Biochemist: The target is the tyrosine specific protein phosphatases domain-containing protein from a Nitrospirota bacterium: MHPINEFLAVGNAQDAAKPAQFITVVLNVAAENEVAPPAGRAYTWIPFKEFAEADPVQLDEAVEWLEQREKGNRLIVCCRAGMGRSVSVAIAYLCLVKAMLYEEAVKLVSARRPGATPLPNLEATICFVKTLRDKRNGKT

The starting nanobody, numbered sequentially along its chain, is: QVQLVESGGGLVRTGGSLRLSCAASGSTSSIYSWKWYRQAPGLQREWIATIWDSGNVNYASSVEGRFTGSRENEETVYLYLNNLEPEDTAVYYCEVILYGTYELYWGQGTQVTVSS

In silico complex, binder last:
Amino acid sequence: MHPINEFLAVGNAQDAAKPAQFITVVLNVAAENEVAPPAGRAYTWIPFKEFAEADPVQLDEAVEWLEQREKGNRLIVCCRAGMGRSVSVAIAYLCLVKAMLYEEAVKLVSARRPGATPLPNLEATICFVKTLRDKRNGKT
Amino acid sequence: QVQLVESGGGLVRTGGSLRLSCAASGSTSSIYSWKWYRQAPGLQREWIATIWDSGNVNYASSVEGRFTGSRENEETVYLYLNNLEPEDTAVYYCEVILYGTYELYWGQGTQVTVSS
């Protein structure tokens, strides 16, 4: 696994199945690799396709699910290799939750995870998620 | 275009249960996801659960293990609220997102009040 910051890491399929003991929250985004929930952790599966643009509704939910579980926890986002889908969710989290500029989020994640390859058109997908969230918050 | 009507809210004691319904009409064949939100007075709208067209359901941490979402058919979903606490008091809203266009529709909401 590769720590991105003090609470968030990215990982591969083995990290989803057998996370490190200090990891308390596991998000699996590999559509091809549903695993049994690791004991003693919060766990969910949101299946992203490998090498394709992230679906904005799935990306929005992945970030929301993690955000609600950030406080007091150590989070990991996992896909097959920990290079594409998991990295893309991590970048989206930094942008949507931590208000980081996209270029800065990509630089941080790429520095902490060598070989990071964000999914196609990720910046545009994140912008669309911001639009969905704004619509929800602007309506009562 | 889609119209949504939530129902099933009411007054219940702590520890009680309710079943909320969201009924859709109009162009319902394009519904991609059904989401439940709630809003307590003076607070921001809070995501509660998502029911995907696959039948898979994801939950907010605050309700996981107590609430259960299910899809009845292409036009109706339910949210079963169990072990209710006063903190669950809110207006509960249904949102749908359409496949392809990602258009959002909301219902009017249904009031849930949990008394101590």
């Amino acid at each position: 696994m590769h720590p991105i910051n003090e609470f968030l890491a990215v990982g591969n399929a083995q990290d989803a199945a057998k996370p490190a003991q200090f990891i308390t929250v596991v998000l699996n985004v590999a559509a091809e690799n549903e695993v049994a929930p690791p004991a003693g952790r919060a766990y969910t599966w949101i299946p992203f396709k490998e090498f394709a643009e992230a679906d904005p509704v799935q990306l929005d939910e992945a970030v929301e699910w993690l955000e609600q579980r950030e406080k007091g926890n150590r989070l990991i986002v996992c896909c097959r290799a920990g290079m594409g889908r998991s990295v893309s969710v991590a970048i989206a989290y930094l942008c949507l939750v931590k208000a980081m500029l996209y270029e800065e989020a990509v630089k941080l994640v790429s520095a902490r995870r060598p070989g990071a390859t964000p999914l196609p058109n990720l910046e545009a997908t994140i912008c669309f998620v911001k639009t969905l969230r704004d619509k929800r918050n602007g309506k009562t | 275009q889609v119209q949504l009507v939530e129902s099933g809210g009411g007054l219940v004691r702590t520890g009680g249960s309710l079943r909320l319904s969201c009924a859709a009409s109009g162009s319902t064949s394009s519904i991609y996801s059904w989401k439940w939100y709630r809003q307590a007075p003076g607070l921001q709208r809070e995501w509660i659960a998502t029911i995907w067209d696959s039948g898979n359901v994801n939950y907010a941490s605050s309700v996981e293990g107590r609430f259960t979402g299910s899809r009845e058919n292409e036009e109706t979903v339910y949210l079963y609220l169990n072990n209710l606490e006063p903190e669950d008091t809110a207006v509960y809203y249904c949102e749908v997102i359409l496949y392809g266009t990602y258009e959002l529709y909301w219902g009017q909401g249904t009031q849930v009040t949990v008394s101590s």

Structural biologist: All the structures and binding effects here come from computation, not measurement.

Biochemist: What does p.Tyr99Arg in the binder's CDR3 do?

Structural biologist: The design ranks higher and becomes the parent sequence. Neither tyrosine nor arginine makes a steady target contact here. Binder Asn56 gains a hydrogen bond to the backbone of target Trp45, but that is in another loop, so the contacts offer no direct explanation.

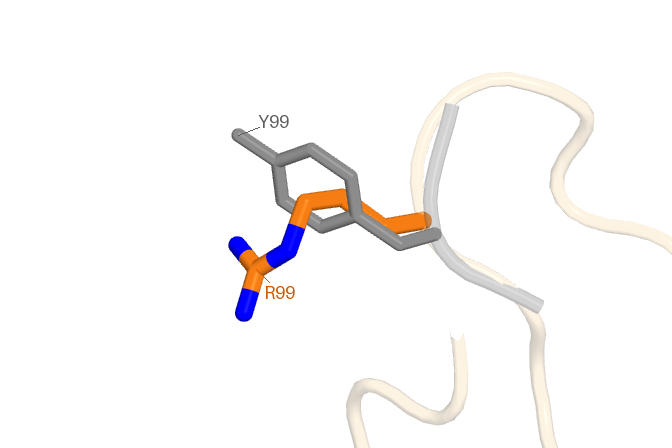
The p.Tyr99Arg site, with the old side chain gray and the new one orange; target residues, blue in close-ups, are too distant to appear. The close-ups each come from a single predicted structure, whose polar contacts are dashed; the text counts only contacts that most of the models share.

Biochemist: And p.Tyr102Leu in the same loop?

Structural biologist: It ranks lower, so tyrosine stays. Binder Tyr102 hydrogen-bonds to target Asp55 and lies against Pro56, Val57 and Phe128. Leucine keeps only the Phe128 contact, and binder Leu104 loses touch with target Leu132. The smaller side chain probably covers too little of this largely nonpolar patch.

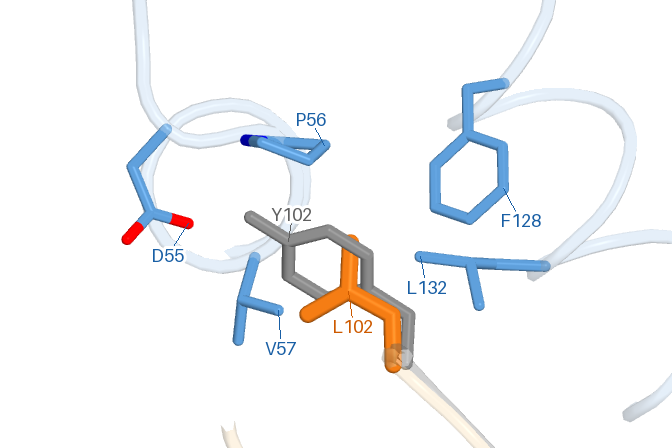
The p.Tyr102Leu substitution beside target Asp55, Pro56, Val57, Phe128 and Leu132.

Biochemist: How does p.Trp52Tyr in CDR2 fare?

Structural biologist: It ranks far worse than the parent sequence. Tryptophan spans target Val57, Gln58 and Glu61, whereas tyrosine contacts only Glu61, adding a hydrogen bond to it. New polar contacts form elsewhere, but binder Asn56 and Tyr102 lose their hydrogen bonds. The gains apparently do not repay the lost coverage of the target helix.

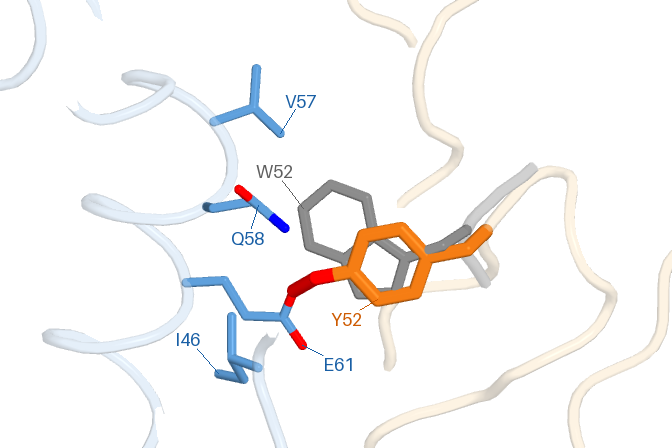
The p.Trp52Tyr substitution with target Ile46, Val57, Gln58 and Glu61.

Biochemist: What about p.Tyr32Phe + p.Asn58Thr + p.Tyr102Lys, one in each CDR?

Structural biologist: That design is expected to be a far weaker binder, and it cannot be placed reliably on the target. In the parent sequence, binder Tyr32 and Tyr102 hydrogen-bond to target Asp55, and binder Asn58 to target Thr44. All three donors change together, so no single substitution can be blamed.

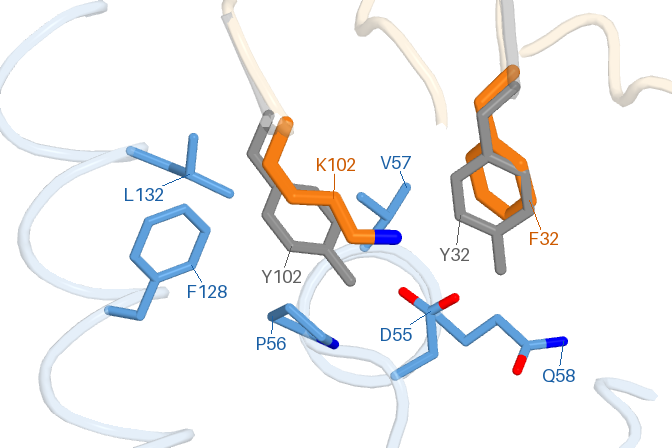
The p.Tyr32Phe and p.Tyr102Lys sites with target Asp55, Pro56, Val57, Gln58, Phe128 and Leu132.

Biochemist: And p.Thr50Asn + p.Ile97Leu + p.Tyr102Trp, across CDR2 and CDR3?

Structural biologist: This ranks far lower too. Binder Asn50 preserves threonine's hydrogen bond to target Glu61. Binder Leu97 only grazes target Val57, where isoleucine sits snugly, and Trp102 keeps tyrosine's packing without its bond to target Asp55. Binder Lys35 also trades target Glu61 for Asp60 and Glu64. The individual costs cannot be separated.

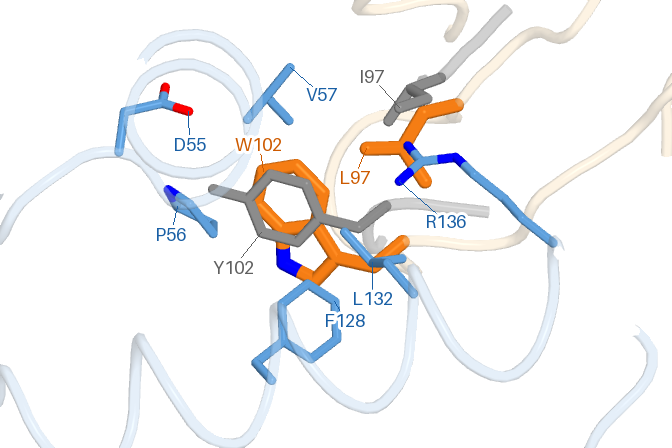
The p.Ile97Leu and p.Tyr102Trp sites with target Asp55, Pro56, Val57, Phe128, Leu132 and Arg136.

Biochemist: What happens with p.Asn58Gly alone, in CDR2?

Structural biologist: The design ranks far worse. Asparagine hydrogen-bonds to target Thr44 and rests against Glu61, while glycine barely reaches Glu61. The salt bridge from binder Lys35 to target Glu61 goes too, as does the bond from binder Tyr102 to target Asp55. Removing the side chain may both release an anchor and loosen the loop.

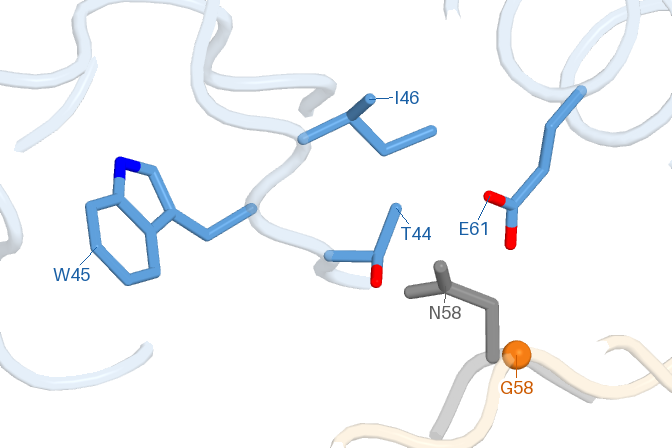
The p.Asn58Gly substitution with target Thr44, Trp45, Ile46 and Glu61.

Biochemist: What about its neighbour, with p.Tyr59Asp?

Structural biologist: It ranks about the same, and the parent sequence stands. Binder residue 59 hydrogen-bonds to target Arg69 through its backbone, which aspartate can do as well as tyrosine. Binder Leu104 loses contact with target Leu132 and Lys135 at no evident cost.

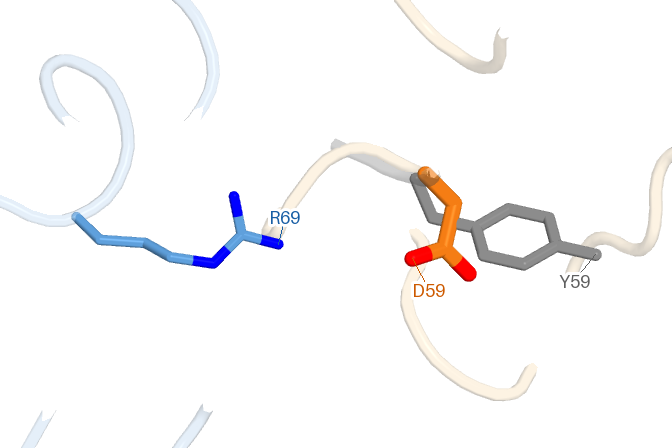
The p.Tyr59Asp substitution beside target Arg69.

Biochemist: And the uncharged counterpart, p.Tyr59Asn?

Structural biologist: Again the rank is essentially unchanged, so tyrosine remains. The backbone bond to target Arg69 persists. Together, the two designs suggest that this side chain matters little while the main chain stays in place.

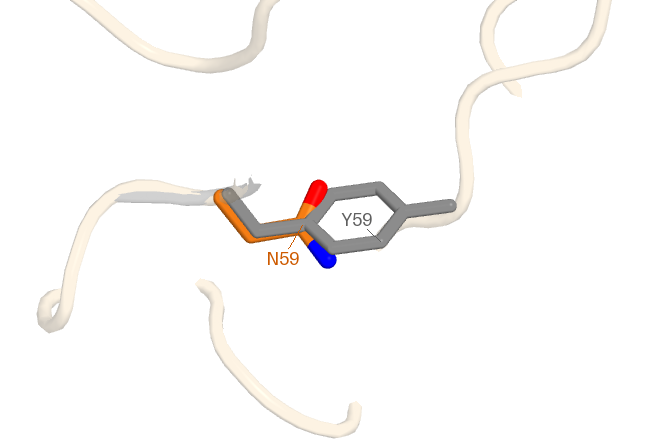
The p.Tyr59Asn site, with no target residue near enough to draw.

Biochemist: Still in CDR2, what does p.Asn56Arg do?

Structural biologist: This design is expected to be a stronger binder, and Arg56 joins Arg99 in the parent sequence. Arginine keeps the hydrogen bond to the backbone of target Trp45 and adds a salt bridge to Glu61. Around that glutamate, binder Trp52 and Asn58 gain hydrogen bonds, while Lys35 loses its salt bridge, Thr50 its hydrogen bond and Trp47 its packing. A long, positive side chain plausibly suits this acidic region.

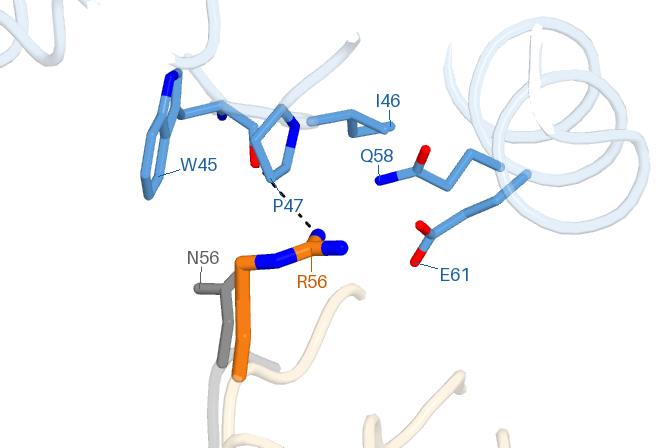
The p.Asn56Arg substitution with target Trp45, Ile46, Pro47, Gln58 and Glu61.

Biochemist: How about p.Ser30Asp in CDR1?

Structural biologist: It ranks roughly level with the parent sequence and is not kept. Neither residue has a lasting contact with the target, so the added charge has no partner. Binder Ser61 gains a backbone hydrogen bond to target Gln68 without apparent benefit.

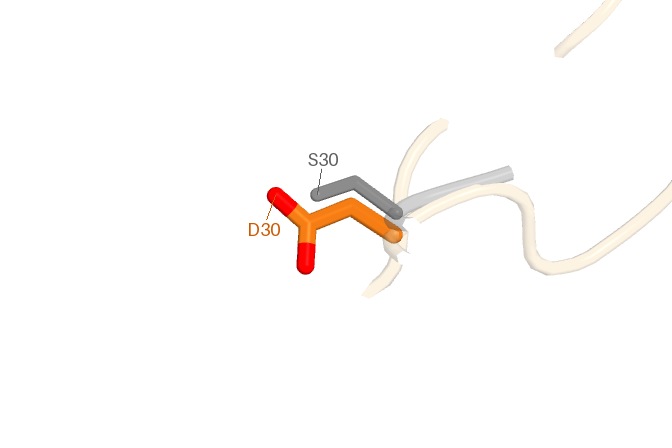
The p.Ser30Asp site, with no target residue close enough to show.

Biochemist: And p.Ser33Tyr in that loop?

Structural biologist: That ranks lower. Serine merely brushes target Val57, whereas tyrosine packs against Val57 and Gln58 and hydrogen-bonds to Gln58. However, binder Trp52 loses those same two residues and picks up target Ile46. The new ring seems to compete with tryptophan for one surface, so its contacts come at a neighbour's expense.

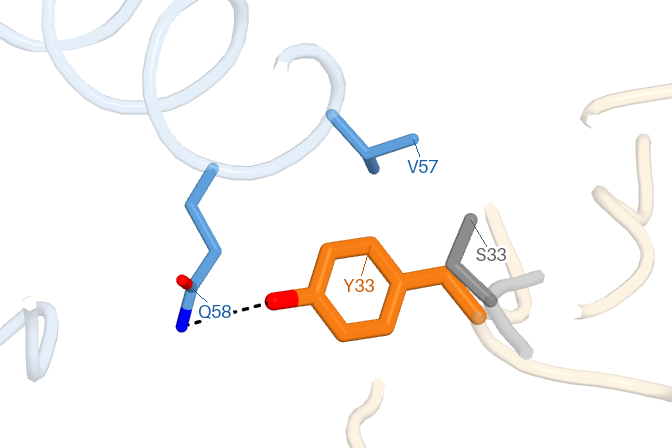
The p.Ser33Tyr substitution with target Val57 and Gln58.

Biochemist: What comes of p.Ser30Asp + p.Ser33Thr + p.Ser54Thr, in CDR1 and CDR2?

Structural biologist: The design ranks better, and all three enter the parent sequence. Binder residues 30 and 54 still have no steady partner, and Thr33 only skims target Val57. Elsewhere, binder Lys35, Trp47 and Thr50 recover their interactions with target Glu61, while binder Trp52 loses its hydrogen bond there and Asn58 its packing against target Thr44. The benefit may be indirect. Asp30 alone makes no difference, but neither threonine is isolated, so the credit belongs to the set.

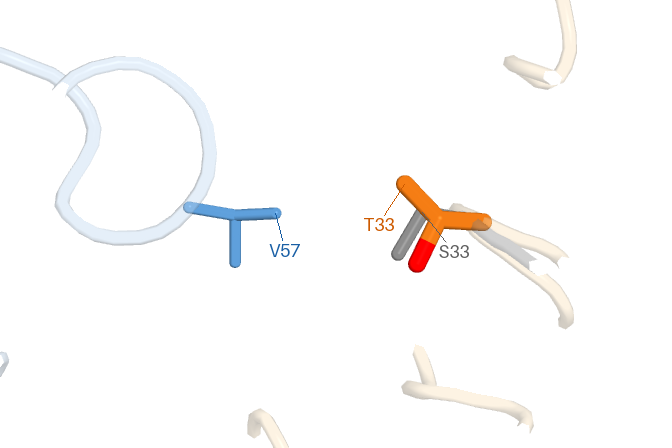
The p.Ser33Thr site beside target Val57.

Biochemist: What does p.Trp52Lys do in this background?

Structural biologist: It ranks about the same, and tryptophan is retained. Lysine gives up target Val57 and Gln58 but lies against Glu61 and forms a salt bridge with it. Binder Thr33 now packs against target Val57, and binder Lys35 moves from target Glu61 to Asp60 and Glu64. Charge pairing may offset lost packing in a way tyrosine cannot, although the two substitutions have different parent sequences.

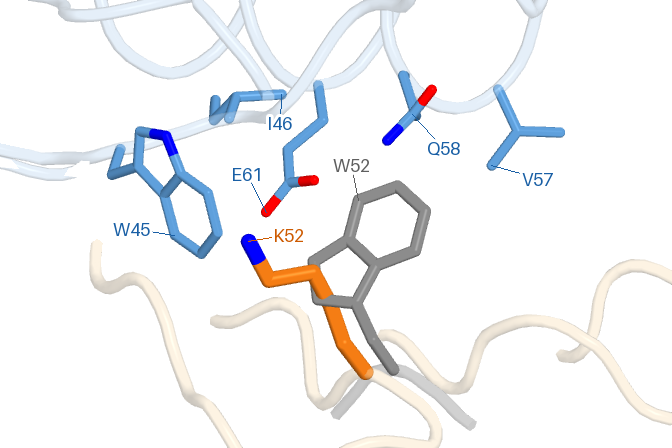
The p.Trp52Lys substitution with target Trp45, Ile46, Val57, Gln58 and Glu61.

Biochemist: And a positive charge in CDR3, p.Tyr102Arg?

Structural biologist: A weaker binder is expected. Arginine forms a salt bridge with target Asp55 and keeps Val57 and Phe128, but loses Pro56. Binder Arg56 also loses the salt bridge to target Glu34 that it has in this parent sequence. Since leucine loses Pro56 too, a broad ring probably fits this patch better than either replacement.

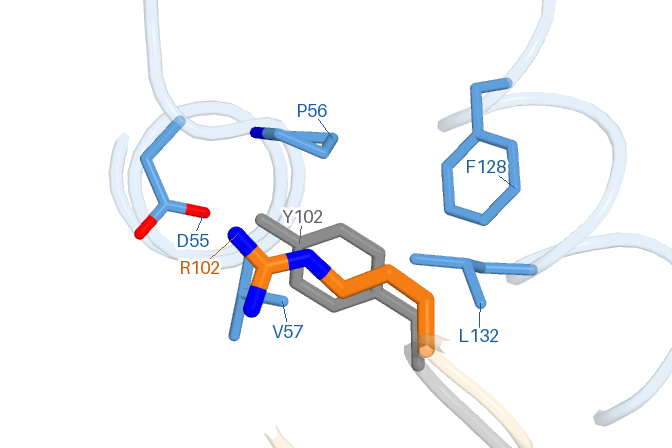
The p.Tyr102Arg substitution with target Asp55, Pro56, Val57, Phe128 and Leu132.

Biochemist: How does p.Thr50Tyr + p.Glu95Arg + p.Tyr102Phe fare?

Structural biologist: It ranks far lower, with no dependable model of the complex. In the parent sequence, binder Thr50 hydrogen-bonds to target Glu61, and Glu95 in CDR3 pairs with target Arg136. Tyrosine could crowd the first site and arginine could be repelled at the second, but neither effect is isolated from the other or from the change at 102.

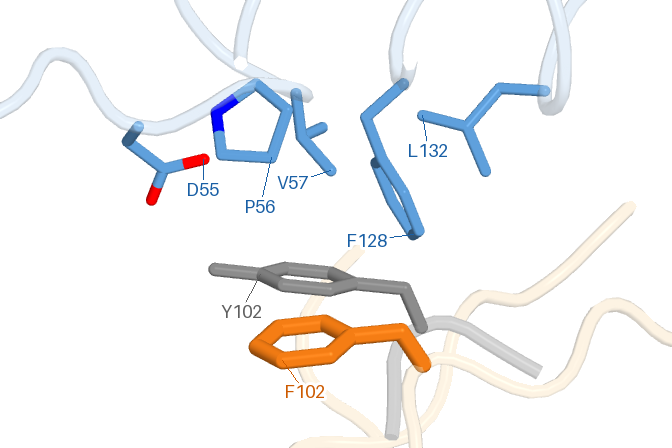
The p.Tyr102Phe site, with the variant laid onto the earlier design's pose, beside target Asp55, Pro56, Val57, Phe128 and Leu132.

Biochemist: What about p.Tyr32Ile + p.Glu95Trp + p.Ile97Phe?

Structural biologist: This also ranks far worse, and its position on the target is uncertain. It removes the binder's hydroxyl facing target Asp55 and its acid facing target Arg136, and enlarges the residue against target Val57. Lost polar contacts and crowding are both plausible causes.

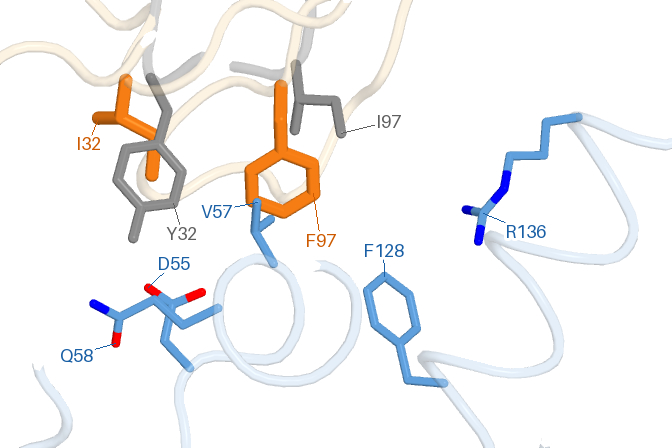
The p.Tyr32Ile and p.Ile97Phe sites with target Asp55, Val57, Gln58, Phe128 and Arg136.

Biochemist: And p.Lys35Phe + p.Asn58Ser + p.Tyr59Ser, in CDR1 and CDR2?

Structural biologist: It ranks lower, and the binder shifts on the target. Binder Phe35 cannot make lysine's salt bridge to target Glu61 and only grazes Arg136. Binder Ser58 hydrogen-bonds to target Glu64 instead of Thr44, and binder Ser59 lacks the backbone bond to target Arg69. Binder Trp47 and Trp52 find new partners as well, so the loss cannot be traced to one substitution.

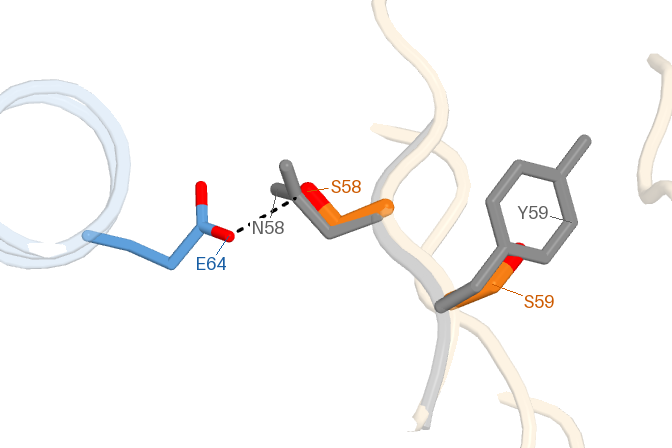
The p.Asn58Ser and p.Tyr59Ser sites near target Glu64, with the old binder laid onto the new pose.

Biochemist: Which design is best overall?

Structural biologist: The one carrying p.Ser30Asp + p.Ser33Thr + p.Ser54Thr + p.Asn56Arg + p.Tyr99Arg. It ranks far higher than the starting nanobody, and its interface is predicted with confidence: QVQLVESGGGLVRTGGSLRLSCAASGSTSDIYTWKWYRQAPGLQREWIATIWDTGRVNYASSVEGRFTGSRENEETVYLYLNNLEPEDTAVYYCEVILRGTYELYWGQGTQVTVSS

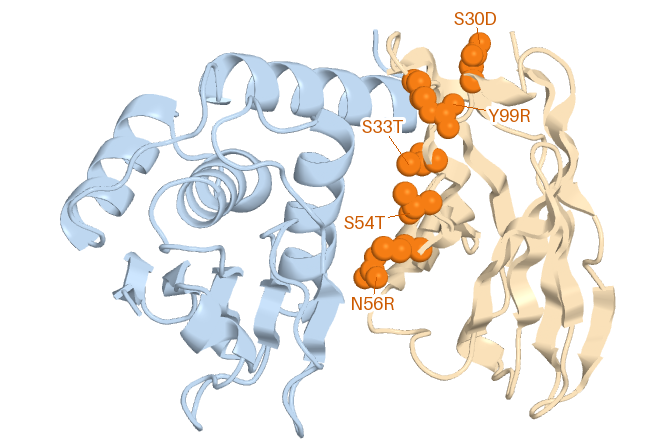
The whole final complex, with the target pale blue, the binder pale orange and the side chains that differ from the start as orange spheres.

Biochemist: So what does this target want from a binder?

Structural biologist: The predictions favor positive charges and hydrogen-bond donors around target Glu61 and the nearby strand. Binder Lys35 and Thr50 engage that glutamate, Asn58 bonds to target Thr44, and binder Arg56 reaches target Glu34 and the Trp45 backbone.

They also favor broad side chains on the helices. Binder Trp47 covers target Glu61, Glu64, Trp65 and Gln68, and binder Trp52 covers target Val57, Gln58 and Glu61, though lysine is tolerated at 52. Binder Tyr102 lies over target Pro56, Val57 and Phe128, with binder Tyr32 and Ile97 also meeting that valine. Acidic binder residues complete the picture, Glu95 pairing with target Arg136 and framework Glu64 with target Arg69, though neither is changed alone.

The predictions disfavor glycine at binder position 58, tyrosine at 52 or 33, and leucine or arginine at 102. The side chain at 59 appears permissive. They favor keeping Arg99 and the set of Asp30, Thr33 and Thr54, even though these hardly touch the target.